# Mutating a minibinder against the HicA toxin

The target was the HicA toxin of a Micrococcales toxin-antitoxin system.

Target sequence: MIQIDKDLKKLRTALEKQDARIIEKKSGWMVYPPDRNGTPVMIHLTTSDHRAMKNARSLLRKAGFDV

Starting binder sequence: SARARLRILARVIEEAGREPGLDELLEDARDYVAVLREYERRGLLTSAMVDAAAMSMENGAPPLRAVRREFEARLRREERRAAAQ

Predicted structure:
Amino acid sequence: MIQIDKDLKKLRTALEKQDARIIEKKSGWMVYPPDRNGTPVMIHLTTSDHRAMKNARSLLRKAGFDV
Amino acid sequence: SARARLRILARVIEEAGREPGLDELLEDARDYVAVLREYERRGLLTSAMVDAAAMSMENGAPPLRAVRREFEARLRREERRAAAQ
């Protein structure tokens, strides 16, 4: 859990540096790119599986984030 | 089409939410669909956006993973039907 918390903080910081708008939800984040036509991505944060983090980064990269 | 994909995803979520006790677990999935319906109204919706929504559910609780699997199964059935015509 401590390593996942550090990974999540790094991810949030990176997204905010890239001007993402992050809306917290019950089970994760809804992430909006700065481009109003960009793909909104929901990240579910209820699992501590490293595969889940890898998949979340893949979705964010497809939305145009450098993560 | 992107509209057709979104209708399938929304329907799978609605059906899953009919089970007692699952409605609250699916609230975030409904919010995601609502966001995508707004993109649809603005003429911005893409099939990739709907696919991204379904893919995100792989990282969620078991009911969300089941939604993703059912969405993909229905989509494959629709693609096979179209190919057979």

All structures and binding effects described here were computed, and none was measured.

## Y39V

The Y39V mutant was compared with the starting design, and its predicted binding was judged far worse. Y39, in the binder's second helix, had rested against target P40. With valine, no reliable bound arrangement emerged. The short side chain probably could not replace the aromatic ring against the proline, and Y39 was kept.

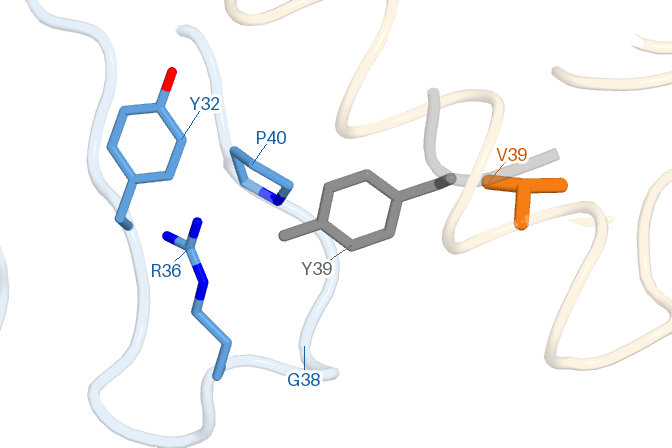
Y39V near target Y32, R36, G38 and P40, with the old side chain gray, the new one orange and target residues blue. Throughout, dashed lines are the polar contacts of just the one model drawn; the description keeps to bonds found in a majority of the models.

## N59F

With N59F, the binder was predicted to grip the target more tightly. N59, in the binder's third helix, had hydrogen-bonded to target N55 and the backbone of target A52. Phenylalanine instead lay against target N55 and L59, while binder S56 gained hydrogen bonds to target H44 and the M42 backbone. Covering the leucine with a nonpolar ring plausibly outweighed the lost bonds. N59F was carried forward.

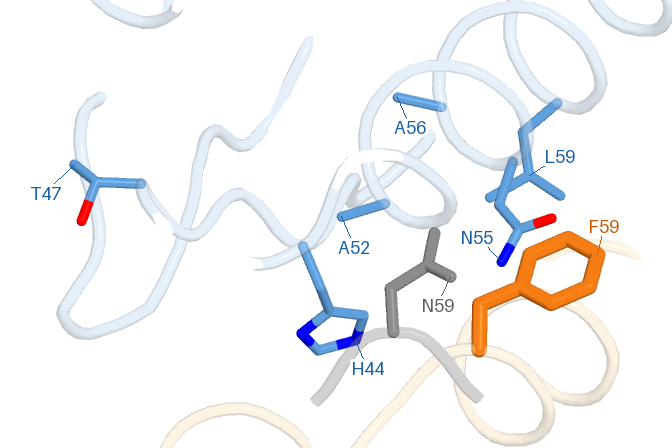
N59F with target H44, T47, A52, N55, A56 and L59.

## A52Y+F59H

A52Y+F59H appeared to impair modelled binding relative to the best design so far. Binder A52 had only grazed target T39 and L59, whereas tyrosine pressed against target T39, K62 and A63 and hydrogen-bonded to the K62 backbone. Histidine kept the contact with target N55 but lost L59. That hydrophobic loss may have mattered, though neither mutation was tested alone. Both were dropped.

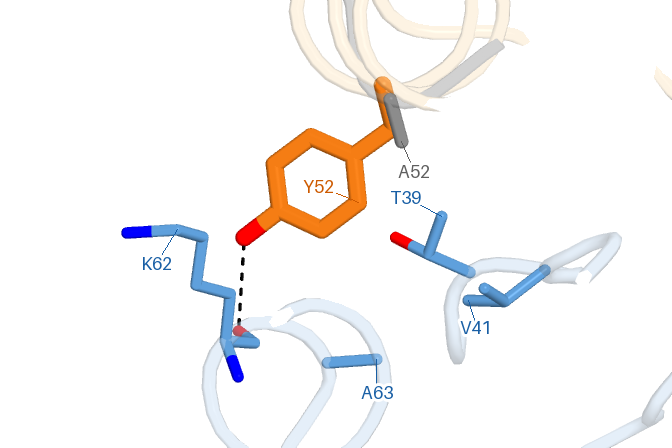
A52Y with target T39, V41, K62 and A63.

## L44Y+F59L

For L44Y+F59L, the computed consequence was a loss in binding. In the binder's loop, tyrosine replaced glancing contacts with target R36 and N37 by packing against R36. Leucine at binder position 59 hardly reached target N55 and L59. Losing the ring's broad surface was a plausible cause, although the tyrosine could have contributed. Neither was kept.

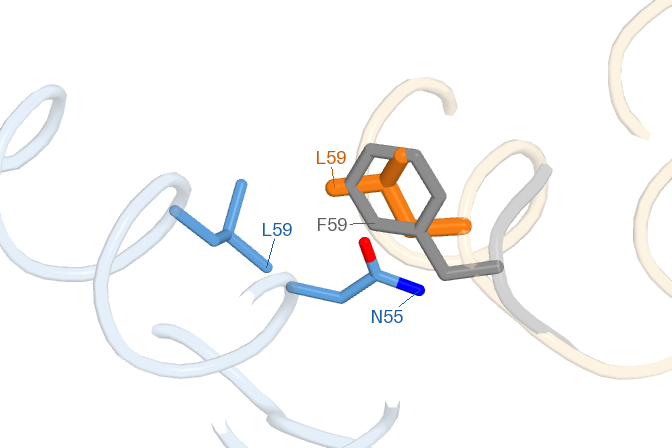
F59L with target N55 and L59.

## S56A

With S56A installed, the design was expected to be a far inferior binder. Binder S56 had hydrogen-bonded to target H44 and the M42 backbone, but alanine merely brushed these residues. Because the mutation removed only a hydroxyl, those polar links seemed important in this design. Serine stayed.

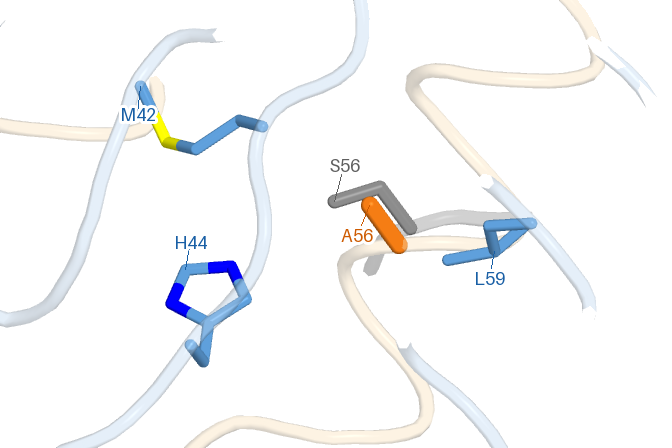
S56A with target M42, H44 and L59.

## F59E

Set against the best design so far, F59E was judged worse in predicted binding. Glutamate touched and hydrogen-bonded to target N55 but gave up target L59. A charged group was presumably a poor substitute for a ring beside that leucine, and binder F59 remained.

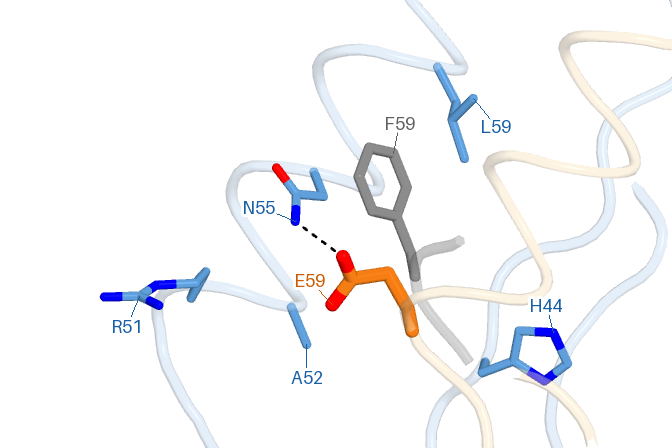
F59E with target H44, R51, A52, N55 and L59.

## Y32A

With Y32A, the binder was predicted to hold the target far less tightly. Y32, in the binder's second helix, had packed against target M30, V41 and M42 and hydrogen-bonded to the backbone of target P40 and M42. The mutant could not be placed confidently on the target, possibly because ring and hydroxyl disappeared together. It was discarded.

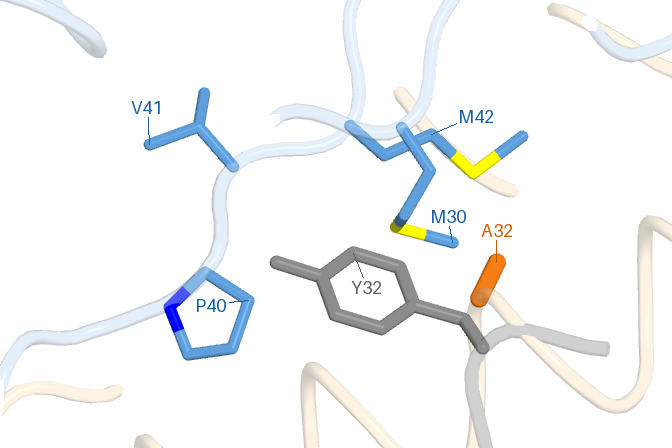
Y32A with target M30, P40, V41 and M42.

## A52L

A52L appeared to impair modelled binding severely. Binder A52 had sat just within reach of target T39 and L59, and leucine yielded no dependable complex. Crowding was conceivable, but the larger tyrosine had found room in A52Y+F59H, so the contacts left this result unexplained. Alanine was retained.

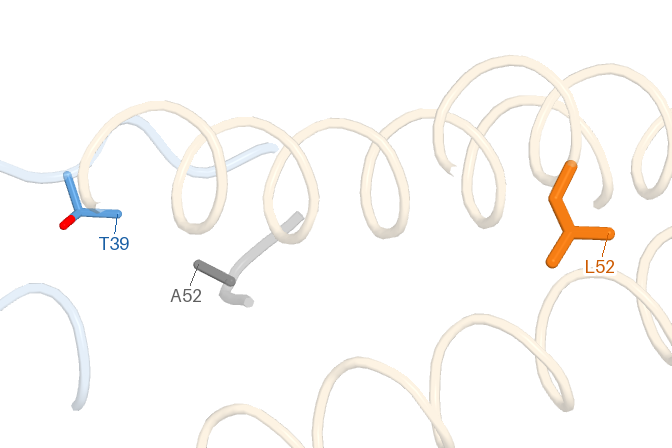
A52L laid onto the earlier design's pose, beside target T39.

## Y32F

The predicted effect of Y32F on complex formation was a large loss. Phenylalanine preserved the ring but lacked the hydroxyl that had bonded to the target backbone at P40 and M42. This pointed to the hydroxyl, although no trustworthy bound structure was available to inspect. Tyrosine stayed.

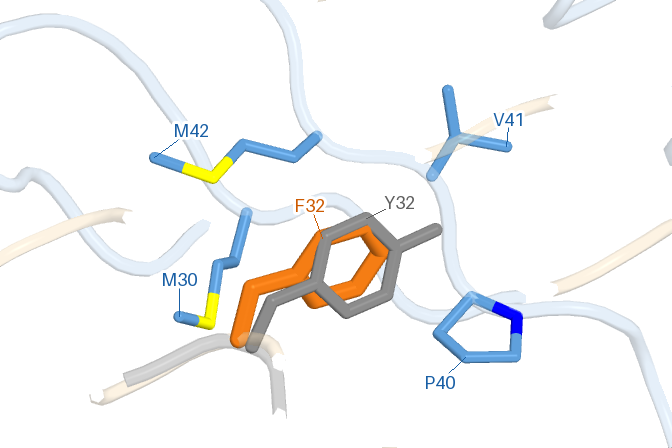
Y32F with target M30, P40, V41 and M42.

## L44V+S47G

With L44V+S47G installed, the design was expected to be a superior binder. Valine settled against target N37, which leucine had only skimmed, and binder R42 gained hydrogen bonds to target N37 and the R36 backbone. Binder position 47 had no lasting target contact before or after, and binder S56 lost its hydrogen bonds to the target. The binder's loop may have fitted the target's loop more closely, but neither mutation could be credited alone. Both joined N59F in the best design so far.

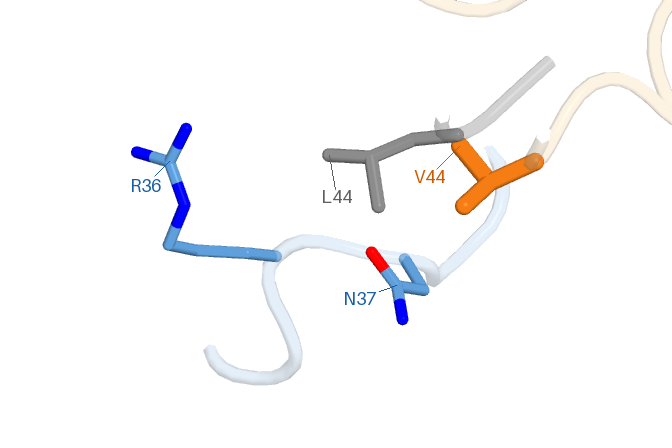
L44V with target R36 and N37.

## D31P+A52M

The D31P+A52M mutant was judged worse in predicted binding than the best design so far. Methionine reached target T39, L59, K62 and A63, but proline removed binder D31's salt bridge to target K25. Binder Y32 also lost its bond to the target M42 backbone. Proline lacks a backbone amide hydrogen and may have disturbed the second helix, though its effect was not isolated. The pair was dropped.

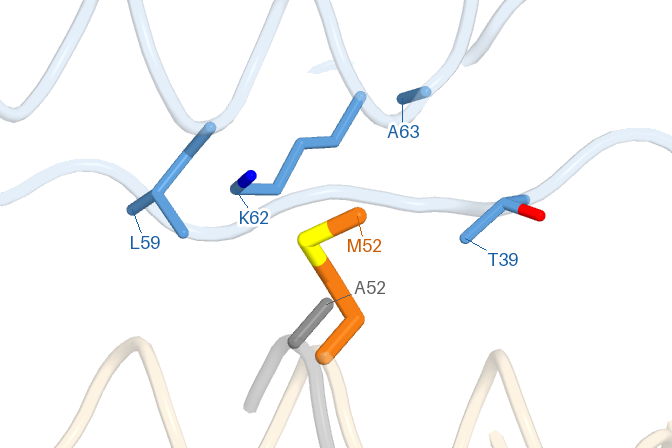
A52M with target T39, L59, K62 and A63.

## E24S+D28E

With E24S+D28E, the binder was predicted to bind about as before. Serine gave up binder E24's salt bridge to target K26. The longer glutamate at binder position 28 kept the hydrogen bonds to target S27 and the contact with target M42, and added packing against S27. The changes may have cancelled out, or each may have mattered little. Neither was adopted.

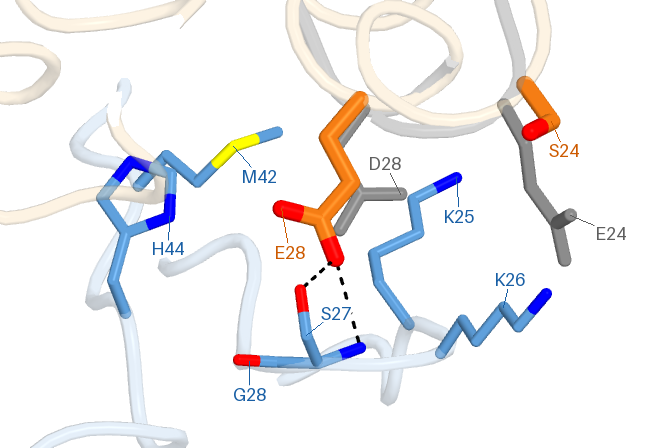
E24S+D28E with target K25, K26, S27, G28, M42 and H44.

## M49T

M49T appeared to weaken computed binding. M49, in the binder's third helix, had spanned target T39 and P40. Threonine touched and hydrogen-bonded to T39 but no longer reached P40. New hydrogen bonds here and elsewhere seemingly did not make up for methionine's nonpolar reach, and M49 was kept.

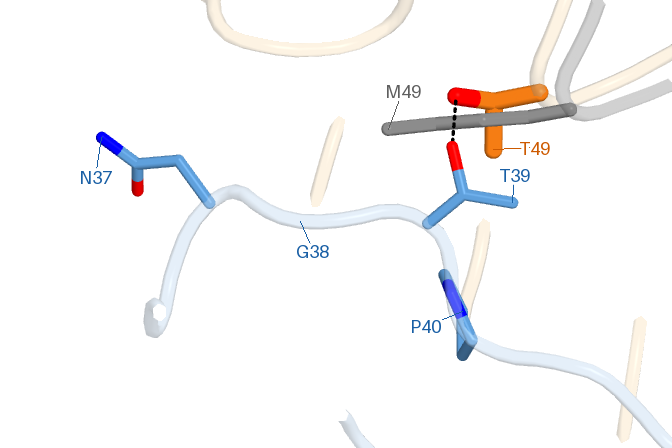
M49T with target N37, G38, T39 and P40.

## Y32F on the L44V+S47G+N59F background

Y32F, made on the updated design, again brought a large predicted loss in binding. This time the complex could be inspected. The ring still lay against target M30, P40, V41 and M42, but the hydrogen bonds to the P40 and M42 backbone were gone. This strengthened the inference that the hydroxyl mattered, and tyrosine was retained.

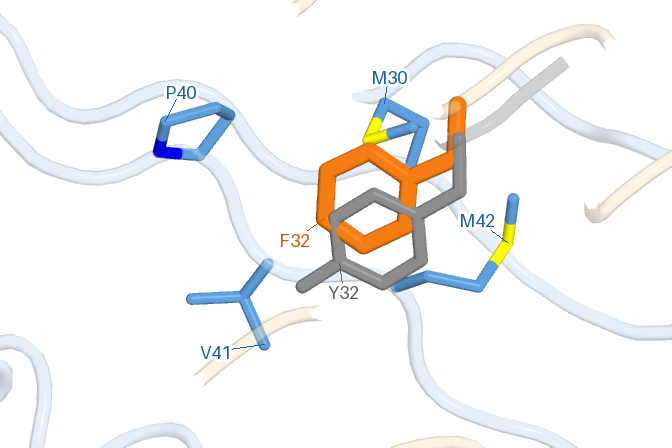
Y32F beside target M30, P40, V41 and M42.

## Y32L

Carrying Y32L, the design was expected to be a much poorer binder. No convincing placement on the target was found. Leucine offered neither a flat ring nor a hydroxyl, suggesting that hydrophobicity alone did not satisfy the patch around target M30 and M42. The mutation was dropped.

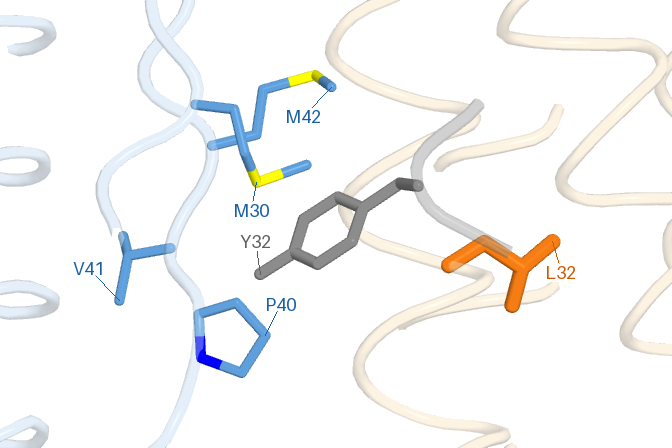
Y32L laid onto the earlier design's pose, with target M30, P40, V41 and M42.

## S56E

Compared with the best design so far, S56E was judged far worse in modelled binding. In this background, binder S56 had only lightly touched target M42, H44 and L59. Glutamate packed against target M42 and I43, while binder M55 lost contact with target L59. Taken with S56A, this suggested a site suited to a small, uncharged polar group. Serine remained.

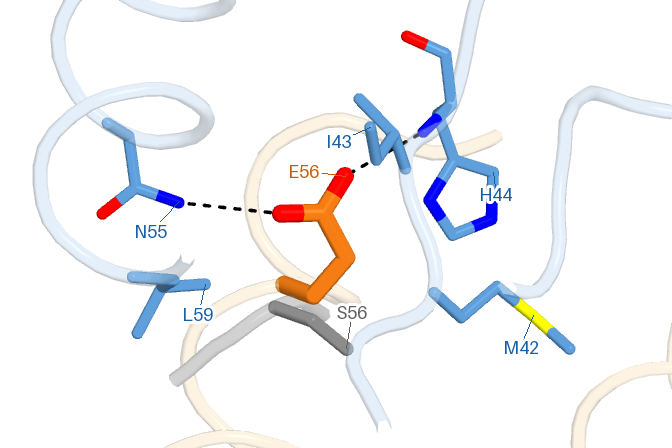
S56E with target M42, I43, H44, N55 and L59.

## A29F

With A29F, the binder was predicted to bind more tightly. A29, in the binder's second helix, had made no persistent target contact, whereas phenylalanine reached M42 and H44 on a target strand. Binder S56 regained hydrogen bonds to both residues, although binder Y32 lost its bond to the M42 backbone and binder D28 lost one to target S27. The ring probably helped by covering surface that alanine could not reach. A29F was carried forward.

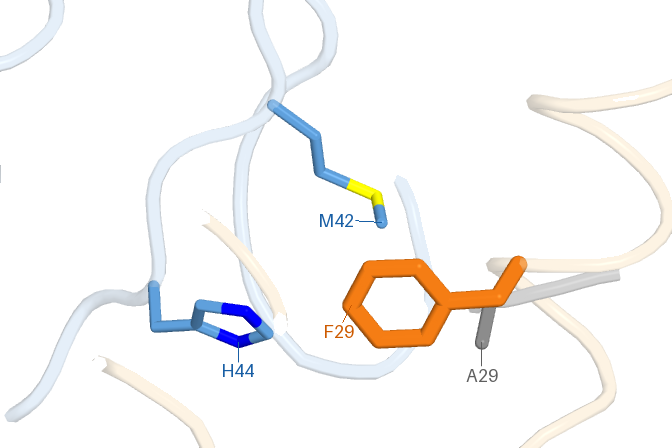
A29F with target M42 and H44.

## M49W

For M49W, the computed consequence was a large loss in binding. Tryptophan kept the contact with target T39 and reached target V41, K62 and A63, but left P40. Binder M55 came away from target L59, and binder S56 lost its side-chain hydrogen bonds. The bulky ring may have shifted the third helix, and methionine stayed.

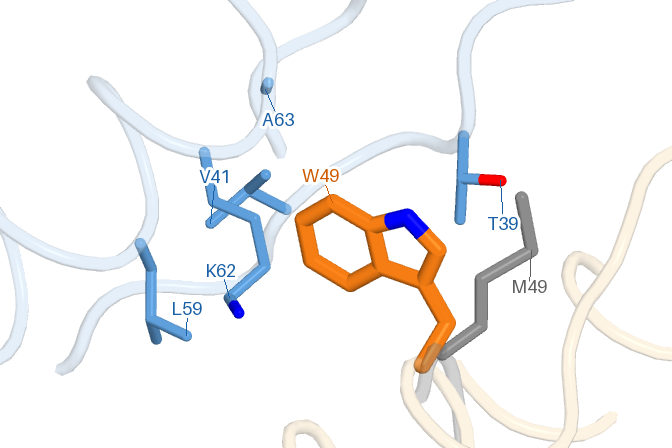
M49W, with the old binder laid onto the new pose, near target T39, V41, L59, K62 and A63.

## A29F+L44V+S47G+N59F

The best design overall carried A29F+L44V+S47G+N59F. Its predicted binding was far better than that of the starting design, and its interface was modelled with confidence.

Final binder sequence: SARARLRILARVIEEAGREPGLDELLEDFRDYVAVLREYERRGVLTGAMVDAAAMSMEFGAPPLRAVRREFEARLRREERRAAAQ

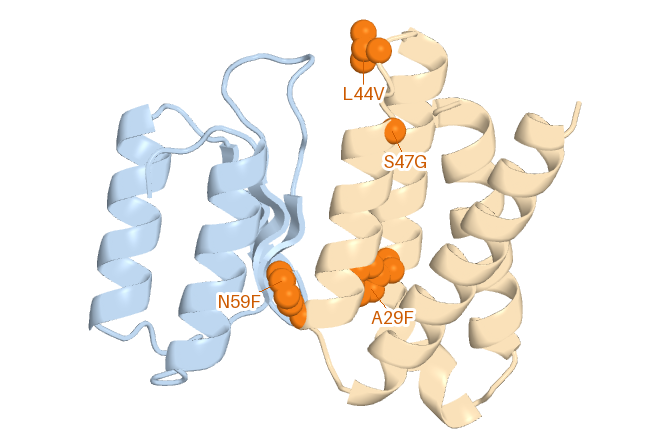
The whole final complex, with the target pale blue, the binder pale orange and side chains that differ from the start as orange spheres.

## What HicA wants from a binder

On the binder's second helix, the predictions favored aromatic side chains: F29 against target M42 and H44, Y39 against target P40, and Y32 with its ring on the target's strands and its hydroxyl bonded to the backbone. Acidic binder residues E24, E27 and D31 paired with target K25 or K26, though their individual value was not established.

On the third helix, the predictions favored a flexible methionine at 49 across target T39 and P40, a small polar serine at 56, and phenylalanine at 59 against target N55 and L59. Around the binder's connecting loop, V44 and G47 were favored as a pair.

The predictions argued against removing the hydroxyl at binder position 32 or 56, shortening 39, placing threonine or tryptophan at 49, or putting glutamate at 56 or 59. Every mutant that enlarged binder A52 also fared worse, though only leucine was tested alone. Added contacts did not by themselves ensure better predicted binding, so each is best weighed against what the rest of the interface gives up.